An arginine on a helical face of the target, an ESAT-6-like protein from Actinomycetota, lay against the light chain of the antibody Fv studied here. All structures and outcomes were computed rather than measured, with each mutation judged by comparing predicted interfaces.

Target sequence: MSMYGANPEQLARLGTTLKQQMETINSLMGTVTSVLGGTTWVGPARDQFEGDWNSTFRSALNRLSQAFEAAGQDCVLRSQDLQRVMGAR

Starting Fv: VH: QVQLLESGGGLVQPGRSLRLSCAASGFTIDDADMHWVRQPPGKGLEWVSGSYSELGVEVYADSVKGRFTISRDSAKNSLHLQMNSLRVEDTALYYCAKEDDGDDDDDYYQNAFDIWGQGTMVTVSS VL: AIRMTQSPSSLSASVGDRVTITCRASQSINGFLNWYQQKPGKAPNLLIYAETKRASGVPSRFSGSGSGTDFTLTISSLQPEDFATYYCQQGKGLTRTFGGGTKVEIK

Predicted complex (target, then binder):
């Protein structure tokens, strides 16, 4: 079968995979937050790490998670459009 | 200095359309993540739609998907909301909001709304 | 969509009281929790971002706390200008969700 710019089944699987990676990133943020909260650690170095984690690292991870969510949804929608076009012969 | 000004509200019948505008000054709208938030009279805030500049995507609340379209006009430095198939429950004061990029933007700067307009009122009534 | 449940819906308090407002998310929001203050006839103002950080110009009597799904806004000593409606808001992912609001009234 000739490609119509993409294989719609493979494109849908890519979309699902990207959303799974979004969830992996979200779980990573939760894991670090939990381990930090459960660690007996006091002092300026801990305060600096917590500050960096809350202000920089989580923000960057959330931005990456958002990018995977957006790309995943786009792949799913494009697959559905291709299937509709191919089916409407 | 940094300001948002909404316009385009009014009284319309159910099933009709309106187009809201949000003029930005003091910053370039194409560099910011922008949102529409509405507030029915006497009720709470409800997020409606967002436009993410870097990601190049638009997202919508389930209550407005398929009826509303968010867009940007780079030449006018403005954000827009095209509202089709309006319903009585769309009656609200509509705010334009900018996500915080902050002076200290190594924080969660893409998640909170730090600049709001004054709102434009949309009334959907037969 | 992530639901935000805010309580109480309203409260009455006296100047000087300690006021606590709670917000619960339907799933973990990884610290992307903001608080807004809205006075009658005005647009909302950002009070707290990233759970605990005060926005510029916000008095130190406002503090945020919480983790995971449970969050609290505390006003340590209520002032006359603090009578307003307060909203929490989640910022995880691409969607945003506000809590239902808490109206703080003078007793």
């Amino acid at each position: 079968m000739s490609m119509y710019g993409a294989n719609p089944e493979q494109l849908a699987r890519l979309g699902t995979t990207l959303k799974q990676q979004m969830e992996t990133i979200n779980s990573l943020m939760g894991t670090v937050t939990s381990v930090l909260g459960g660690t007996t650690w006091v002092g300026p170095a801990r305060d600096q790490f917590e500050g960096d984690w809350n202000s920089t690292f989580r923000s960057a991870l959330n931005r990456l998670s958002q990018a995977f969510e957006a790309a995943g949804q786009d792949c799913v929608l494009r697959s559905q459009d291709l299937q509709r076009v191919m089916g409407a012969r | 200095q940094v300001q948002l000004l909404e316009s385009g509200g009014g009284l319309v019948q159910p099933g009709r359309s309106l187009r809201l505008s949000c003029a930005a000054s003091g910053f370039t709208i194409d560099d910011a993540d922008m949102h529409w938030v509405r507030q029915p009279p006497g009720k709470g805030l409800e997020w409606v739609s967002g436009s993410y500049s870097e990601l190049g995507v638009e997202v919508y609340a389930d209550s407005v998907k398929g009826r509303f379209t968010i867009s940007r006009d780079s030449a006018k430095n403005s954000l827009h909301l095209q509202m089709n198939s309006l319903r009585v429950e769309d009656t609200a004061l509509y705010y334009c909001a900018k996500e915080d990029d902050g002076d200290d933007d190594d924080d969660y700067y893409q998640n909170a709304f730090d600049i709001w307009g004054q709102g434009t009122m949309v009334t959907v009534s037969s | 969509a992530i639901r935000m449940t805010q309580s109480p819906s309203s409260l009455s308090a006296s100047v000087g009281d300690r006021v606590t407002i709670t917000c619960r998310a339907s799933q973990s929001i990884n610290g992307f929790l903001n608080w807004y203050q809205q006075k009658p006839g005005k647009a909302p103002n950002l009070l707290i971002y990233a759970e605990t950080k005060r926005a510029s110009g916000v008095p130190s009597r406002f503090s945020g706390s919480g983790s995971g799904t449970d969050f609290t806004l505390t006003i340590s000593s209520l002032q006359p200008e603090d009578f307003a409606t307060y909203y929490c808001q989640q910022g995880k992912g691409l969607t945003r969700t506000f809590g239902g609001g808490t109206k703080v009234e003078i007793k």

Numbering is sequential along each chain rather than by an antibody scheme. Binder residues are marked heavy or light, and the rest are the target's.

At the start that arginine, R58, made a hydrogen bond to the backbone of light N30 and joined M29 and N62 around light F32. CDR-L3 reached N26, Q66, E69 and A70. Heavy L55 and heavy V57 covered Q66, A67 and A70, while CDR-H3 rested on S55 and S59. This design was the first incumbent, the running best on which each trial was built and against which it was compared.

With heavy Y108D, the binder was predicted to hold the target about as firmly. The CDR-H3 tyrosine had rested against target S55 and S59, whereas the shorter aspartate found no lasting partner. The ring's contact with these small polar residues therefore seemed to be worth little. The starting design remained the incumbent.

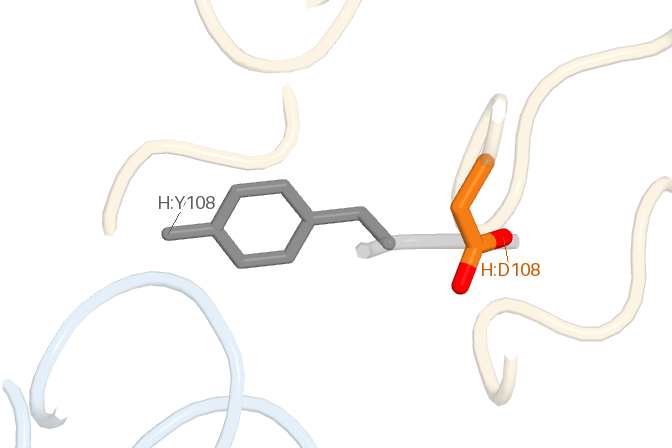
Heavy Y108D, with the old binder overlaid on the new pose, the old side chain gray and the new one orange; target residues, blue in close-ups, were too distant to draw. These views use one predicted model apiece and draw its polar contacts as dashes; the text follows the consensus of the predictions, so the two can differ.

Binding-wise, the heavy V57L variant was predicted to be impaired. The CDR-H2 valine had sat against target A70, and with leucine the complex could not be placed reliably. The longer side chain may have fitted poorly so close to the helix, though there was no dependable structure to confirm this. Valine was kept.

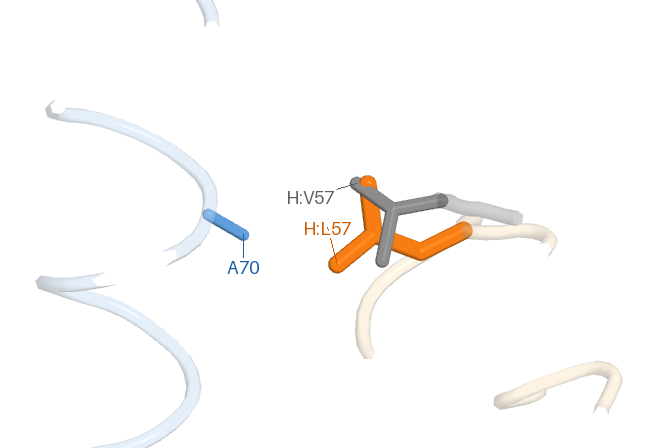
Heavy V57L beside target A70.

When introduced into this binder, heavy E58K had no appreciable effect on modelled binding. Neither glutamate nor lysine at this CDR-H2 position made a persistent contact with the target, which probably explained why a full charge reversal mattered so little. It was not carried forward.

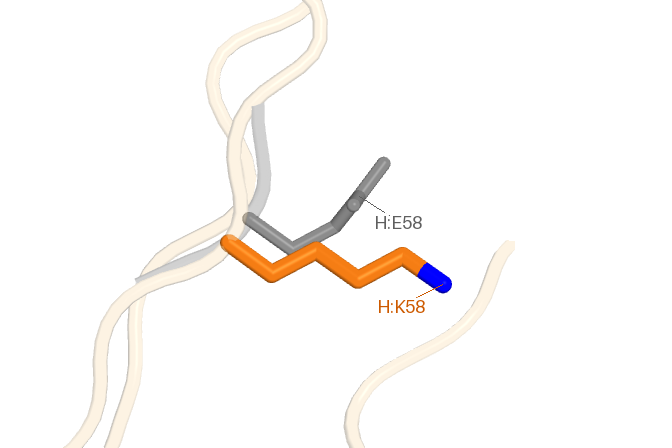
Heavy E58K, with no target residue near enough to draw.

With light F32Q, the binder was expected to hold the target far less firmly. The CDR-L1 phenylalanine had lain among target M29, R58 and N62, and the glutamine variant had no trustworthy binding pose. A flat aromatic ring can lie against methionine and along an arginine side chain, and a flexible polar amide was probably a poor substitute for that surface. Phenylalanine stayed.

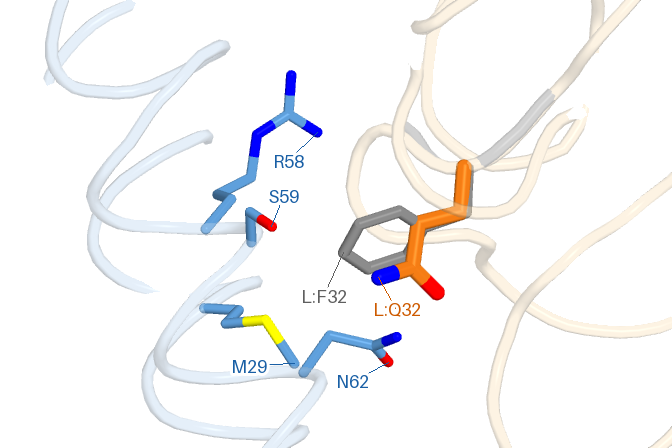
Light F32Q, overlaid on the earlier design's pose, with target M29, R58, S59 and N62.

In predicted binding, the light G93K variant was improved. The CDR-L3 glycine had made a backbone hydrogen bond to target Q66, while the lysine only grazed M22, E23, Q66 and E69. Next door, however, light K92 gained a hydrogen bond to N26 and a backbone hydrogen bond to N62, and light F32 exchanged its contact with M29 for S59. The benefit may thus have come from the loop settling differently once its flexible glycine was gone. This variant became the incumbent.

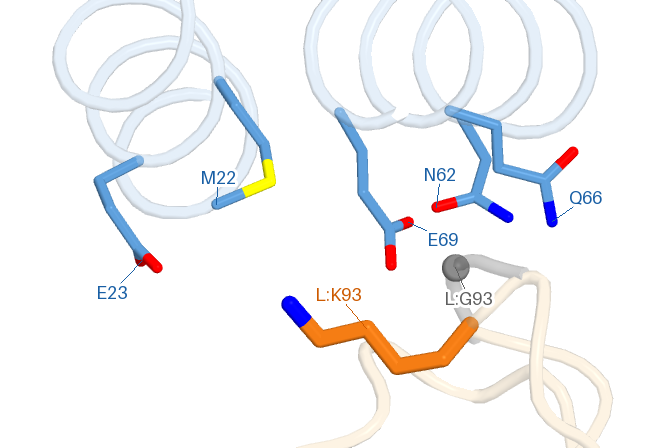
Light G93K among target M22, E23, N62, Q66 and E69.

Introducing heavy L55I into the new incumbent left computed binding about the same. Leucine at this CDR-H2 position now contacted target A67, and isoleucine reached Q66 as well. The two are equal in size and both hydrophobic, and moving the branch point apparently offered no advantage. Leucine was retained.

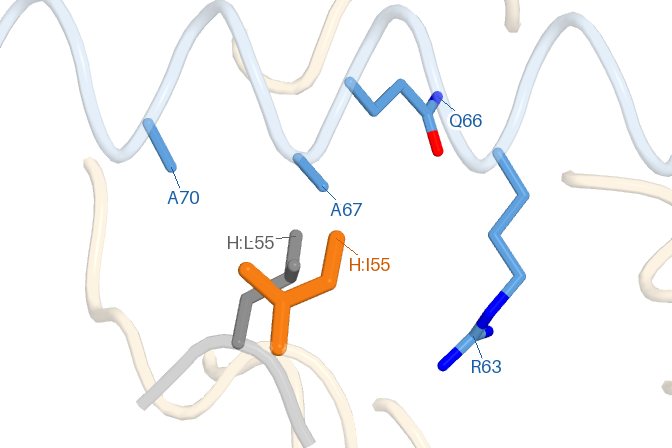
Heavy L55I facing target R63, Q66, A67 and A70.

With light F32L, the binder's predicted hold on the target was far weaker. The ring had been nestled against target R58, S59 and N62, and the leucine variant could not be positioned with confidence. Since leucine is also nonpolar, hydrophobicity alone seemed insufficient, and the breadth and flatness of the ring probably mattered. The mutation was dropped.

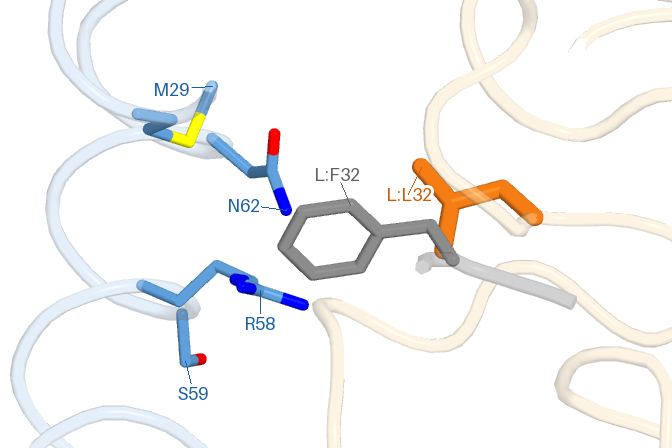
Light F32L with target M29, R58, S59 and N62.

Binding-wise, the light A50G variant was modelled as essentially unchanged. This CDR-L2 position only brushed target R58, whether as alanine or glycine. The methyl group appeared to add little at the rim of the site, and the incumbent stood.

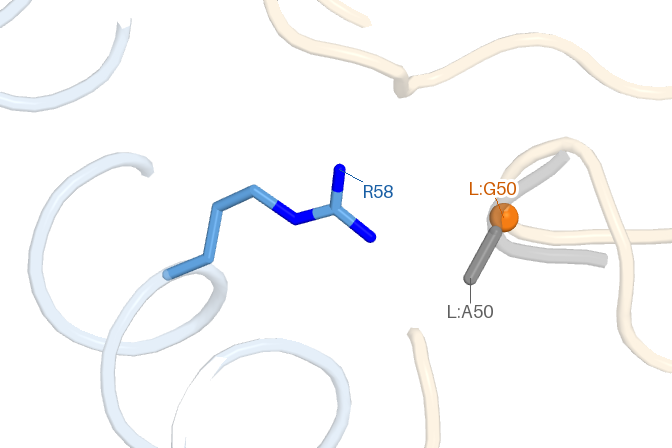
Light A50G near target R58.

When introduced into this binder, light F32Y greatly impaired predicted binding. The phenylalanine's contacts with target R58, S59 and N62 again gave way to a complex with no reliable arrangement. Tyrosine keeps the ring and adds only a hydroxyl, so the site may have lacked room for that group or a partner to offset its burial. Together with glutamine and leucine, this suggested a need for phenylalanine itself, which was kept.

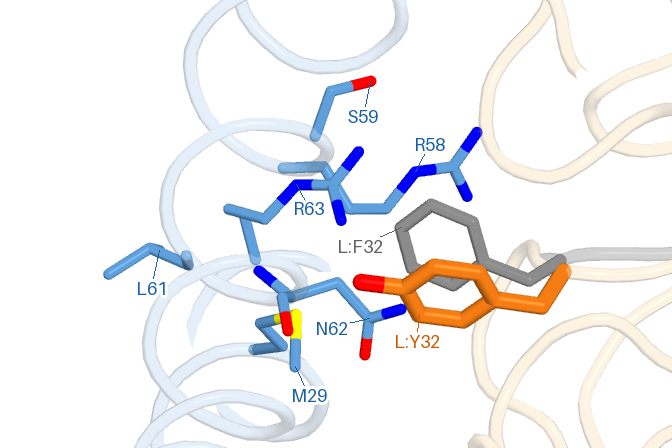
Light F32Y, overlaid on the earlier design's pose, with target M29, R58, S59, L61, N62 and R63.

With heavy Q110H, the binder was predicted to grip the target much as before. The CDR-H3 glutamine had skimmed target S59 and R63, and histidine kept no regular contact. Such marginal interactions were presumably cheap to lose. Glutamine remained.

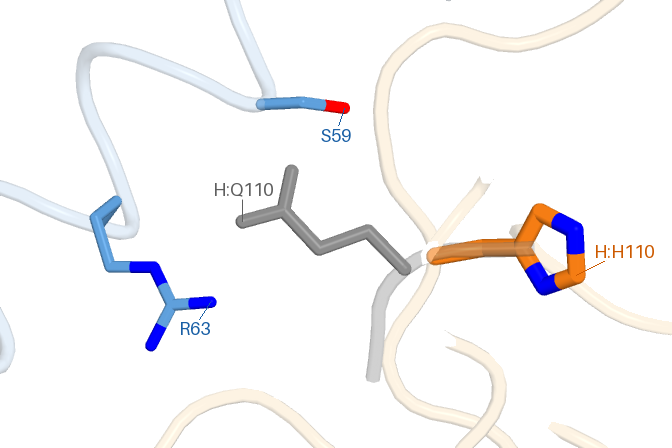
Heavy Q110H near target S59 and R63.

In computed binding, the heavy Y108M variant was roughly unchanged. By this stage the tyrosine only grazed target S55 and S59, and methionine brushed S55 alone. As with aspartate earlier, the ring seemed dispensable, but replacing it brought no gain and the incumbent was kept.

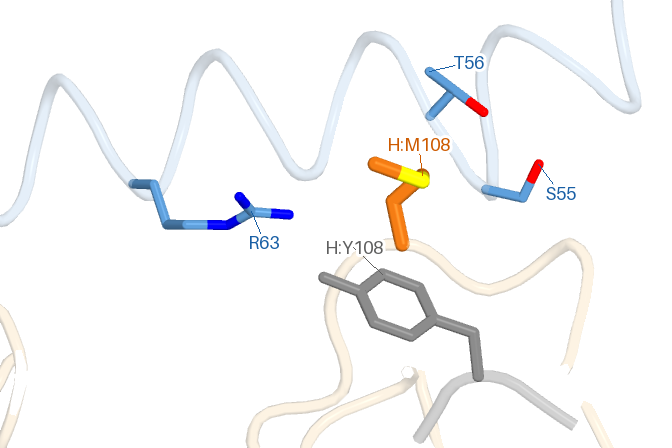
Heavy Y108M, with the old binder overlaid on the new pose, near target S55, T56 and R63.

When introduced into the incumbent, heavy N111Y improved predicted binding. Asparagine at this CDR-H3 position had only just reached target N62 and Q66. Tyrosine lay against S59, N62, R63 and Q66 and formed hydrogen bonds to the backbone of S59 and R63. The larger side chain probably filled a gap, with the ring covering the helix surface and the hydroxyl anchoring it. Heavy N111Y + light G93K became the incumbent.

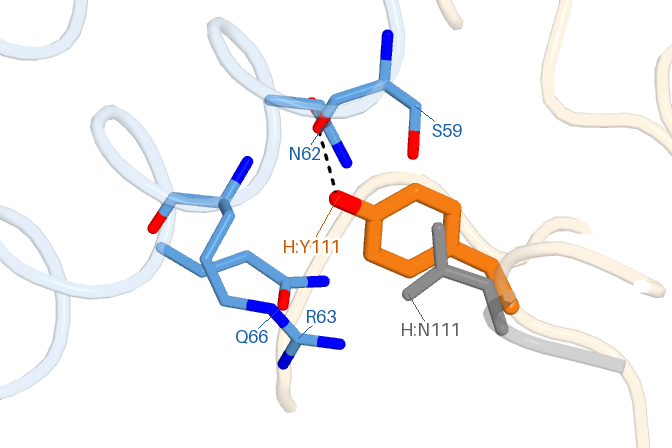
Heavy N111Y with target S59, N62, R63 and Q66.

With light K53H, the binder was expected to hold the target about as firmly. Lysine and histidine both made only glancing contact with target N54, so this edge of CDR-L2 seemed to have little preference between them. The mutation was not adopted.

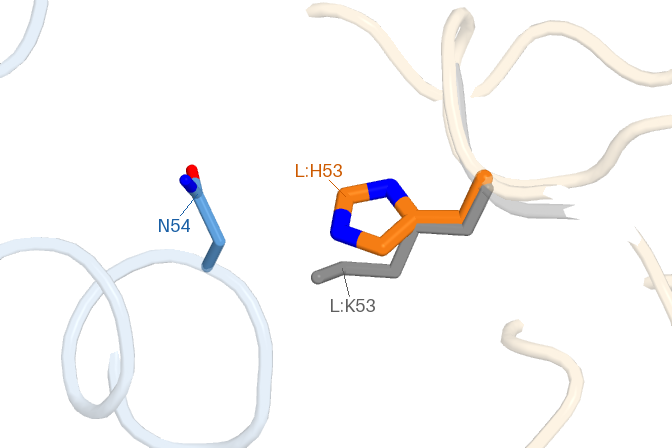
Light K53H beside target N54.

Binding-wise, the light L94M variant was predicted to be improved. The CDR-L3 leucine had contacted target Q66, E69 and A70, with a backbone hydrogen bond to E69, and methionine kept only the packing against Q66 and A70. Elsewhere, heavy E99 gained a salt bridge to R63, while heavy V57 lost contact with A70, heavy Y111 came away from Q66, and light G91 lost its backbone hydrogen bond to Q66. The flexible, unbranched methionine may have allowed a shift that favored the salt bridge, but these mixed changes did not clearly explain the gain. The mutation joined the incumbent.

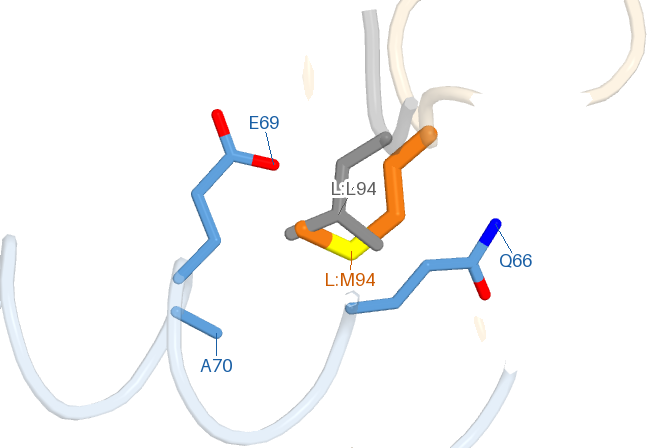
Light L94M with target Q66, E69 and A70.

Added to this binder, light K92H had little effect on modelled binding. Histidine preserved the CDR-L3 lysine's backbone hydrogen bonds to target N62 and Q66 and its side-chain bond to N62. The bond to N26 disappeared, while heavy L55 gained contact with R63. Keeping the bonds to N62 and Q66 may have been enough to maintain the fit. Lysine stayed.

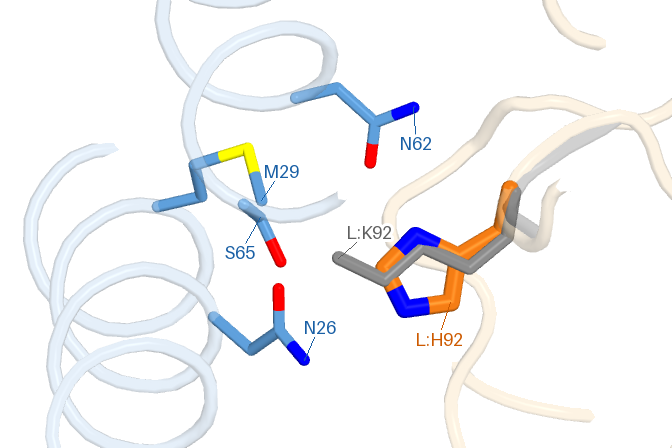
Light K92H among target N26, M29, N62 and S65.

With heavy L55M, the binder's computed hold on the target was much the same. Leucine had rested on target A67, and the longer methionine extended to Q66 too. That extra contact apparently counted for little, and the incumbent stood.

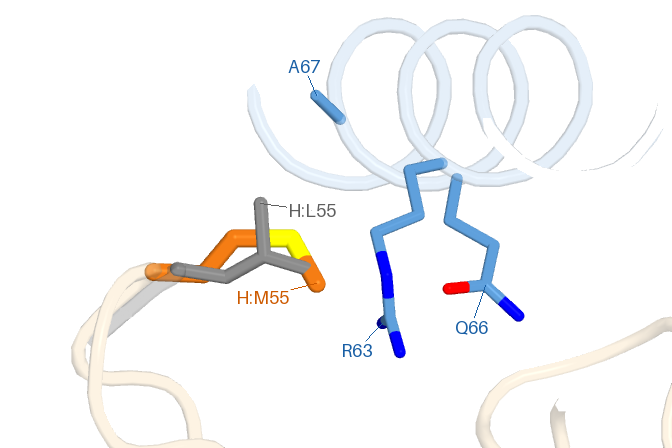
Heavy L55M near target R63, Q66 and A67.

On this later incumbent, the heavy L55I variant was again about level in predicted binding. Isoleucine lay against target R63 and Q66 in addition to leucine's partner, A67. The position seemed to accept similarly sized hydrophobic side chains without rewarding a wider reach, so leucine remained.

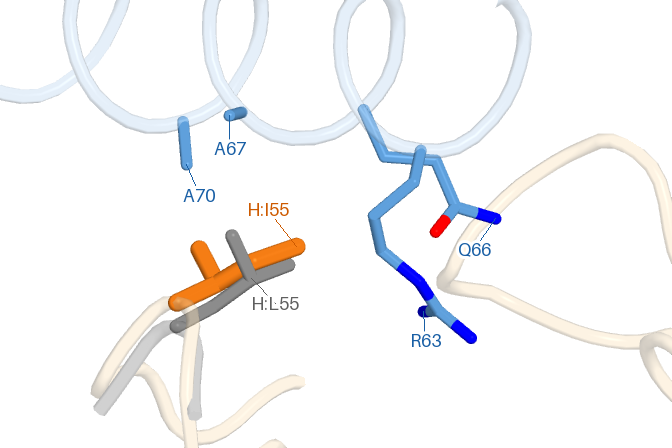
Heavy L55I alongside target R63, Q66, A67 and A70.

The best design overall was heavy N111Y + light G93K + light L94M. It was predicted to bind far better than the starting Fv, although confidence in its modelled interface was only moderate.

Final Fv: VH: QVQLLESGGGLVQPGRSLRLSCAASGFTIDDADMHWVRQPPGKGLEWVSGSYSELGVEVYADSVKGRFTISRDSAKNSLHLQMNSLRVEDTALYYCAKEDDGDDDDDYYQYAFDIWGQGTMVTVSS VL: AIRMTQSPSSLSASVGDRVTITCRASQSINGFLNWYQQKPGKAPNLLIYAETKRASGVPSRFSGSGSGTDFTLTISSLQPEDFATYYCQQGKKMTRTFGGGTKVEIK

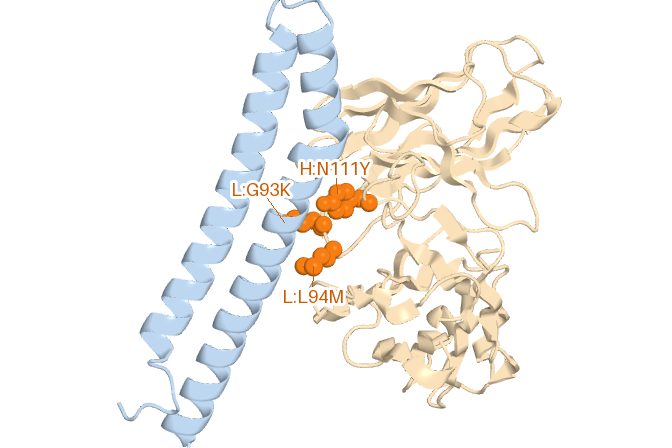
The whole final complex, with the target pale blue, the binder pale orange and the side chains that differ from the start as orange spheres.

Against this target, the predictions favored aromatic rings on the helical stretch from R58 to R63: phenylalanine at light 32, and a tyrosine at heavy 111 that could also bond to the target backbone. In CDR-L3 they preferred lysine to glycine at light 93, where it ended up in a salt bridge with target E69, and methionine to leucine at light 94, against Q66 and A70. Polar contacts surrounded these in the final model. Acidic heavy D33 and heavy E99 paired with target R63 and light N30 bonded to N26 and R58, though none of these was mutated. Light 92 bonded to N62 and Q66 as either lysine or histidine.

A medium-sized hydrophobic residue sufficed at heavy 55, and the mutations tried at heavy 58, 108 and 110 and light 50 and 53 made little difference. The predictions argued against enlarging heavy V57 to leucine and, most strongly, against replacing light F32, even with leucine or tyrosine.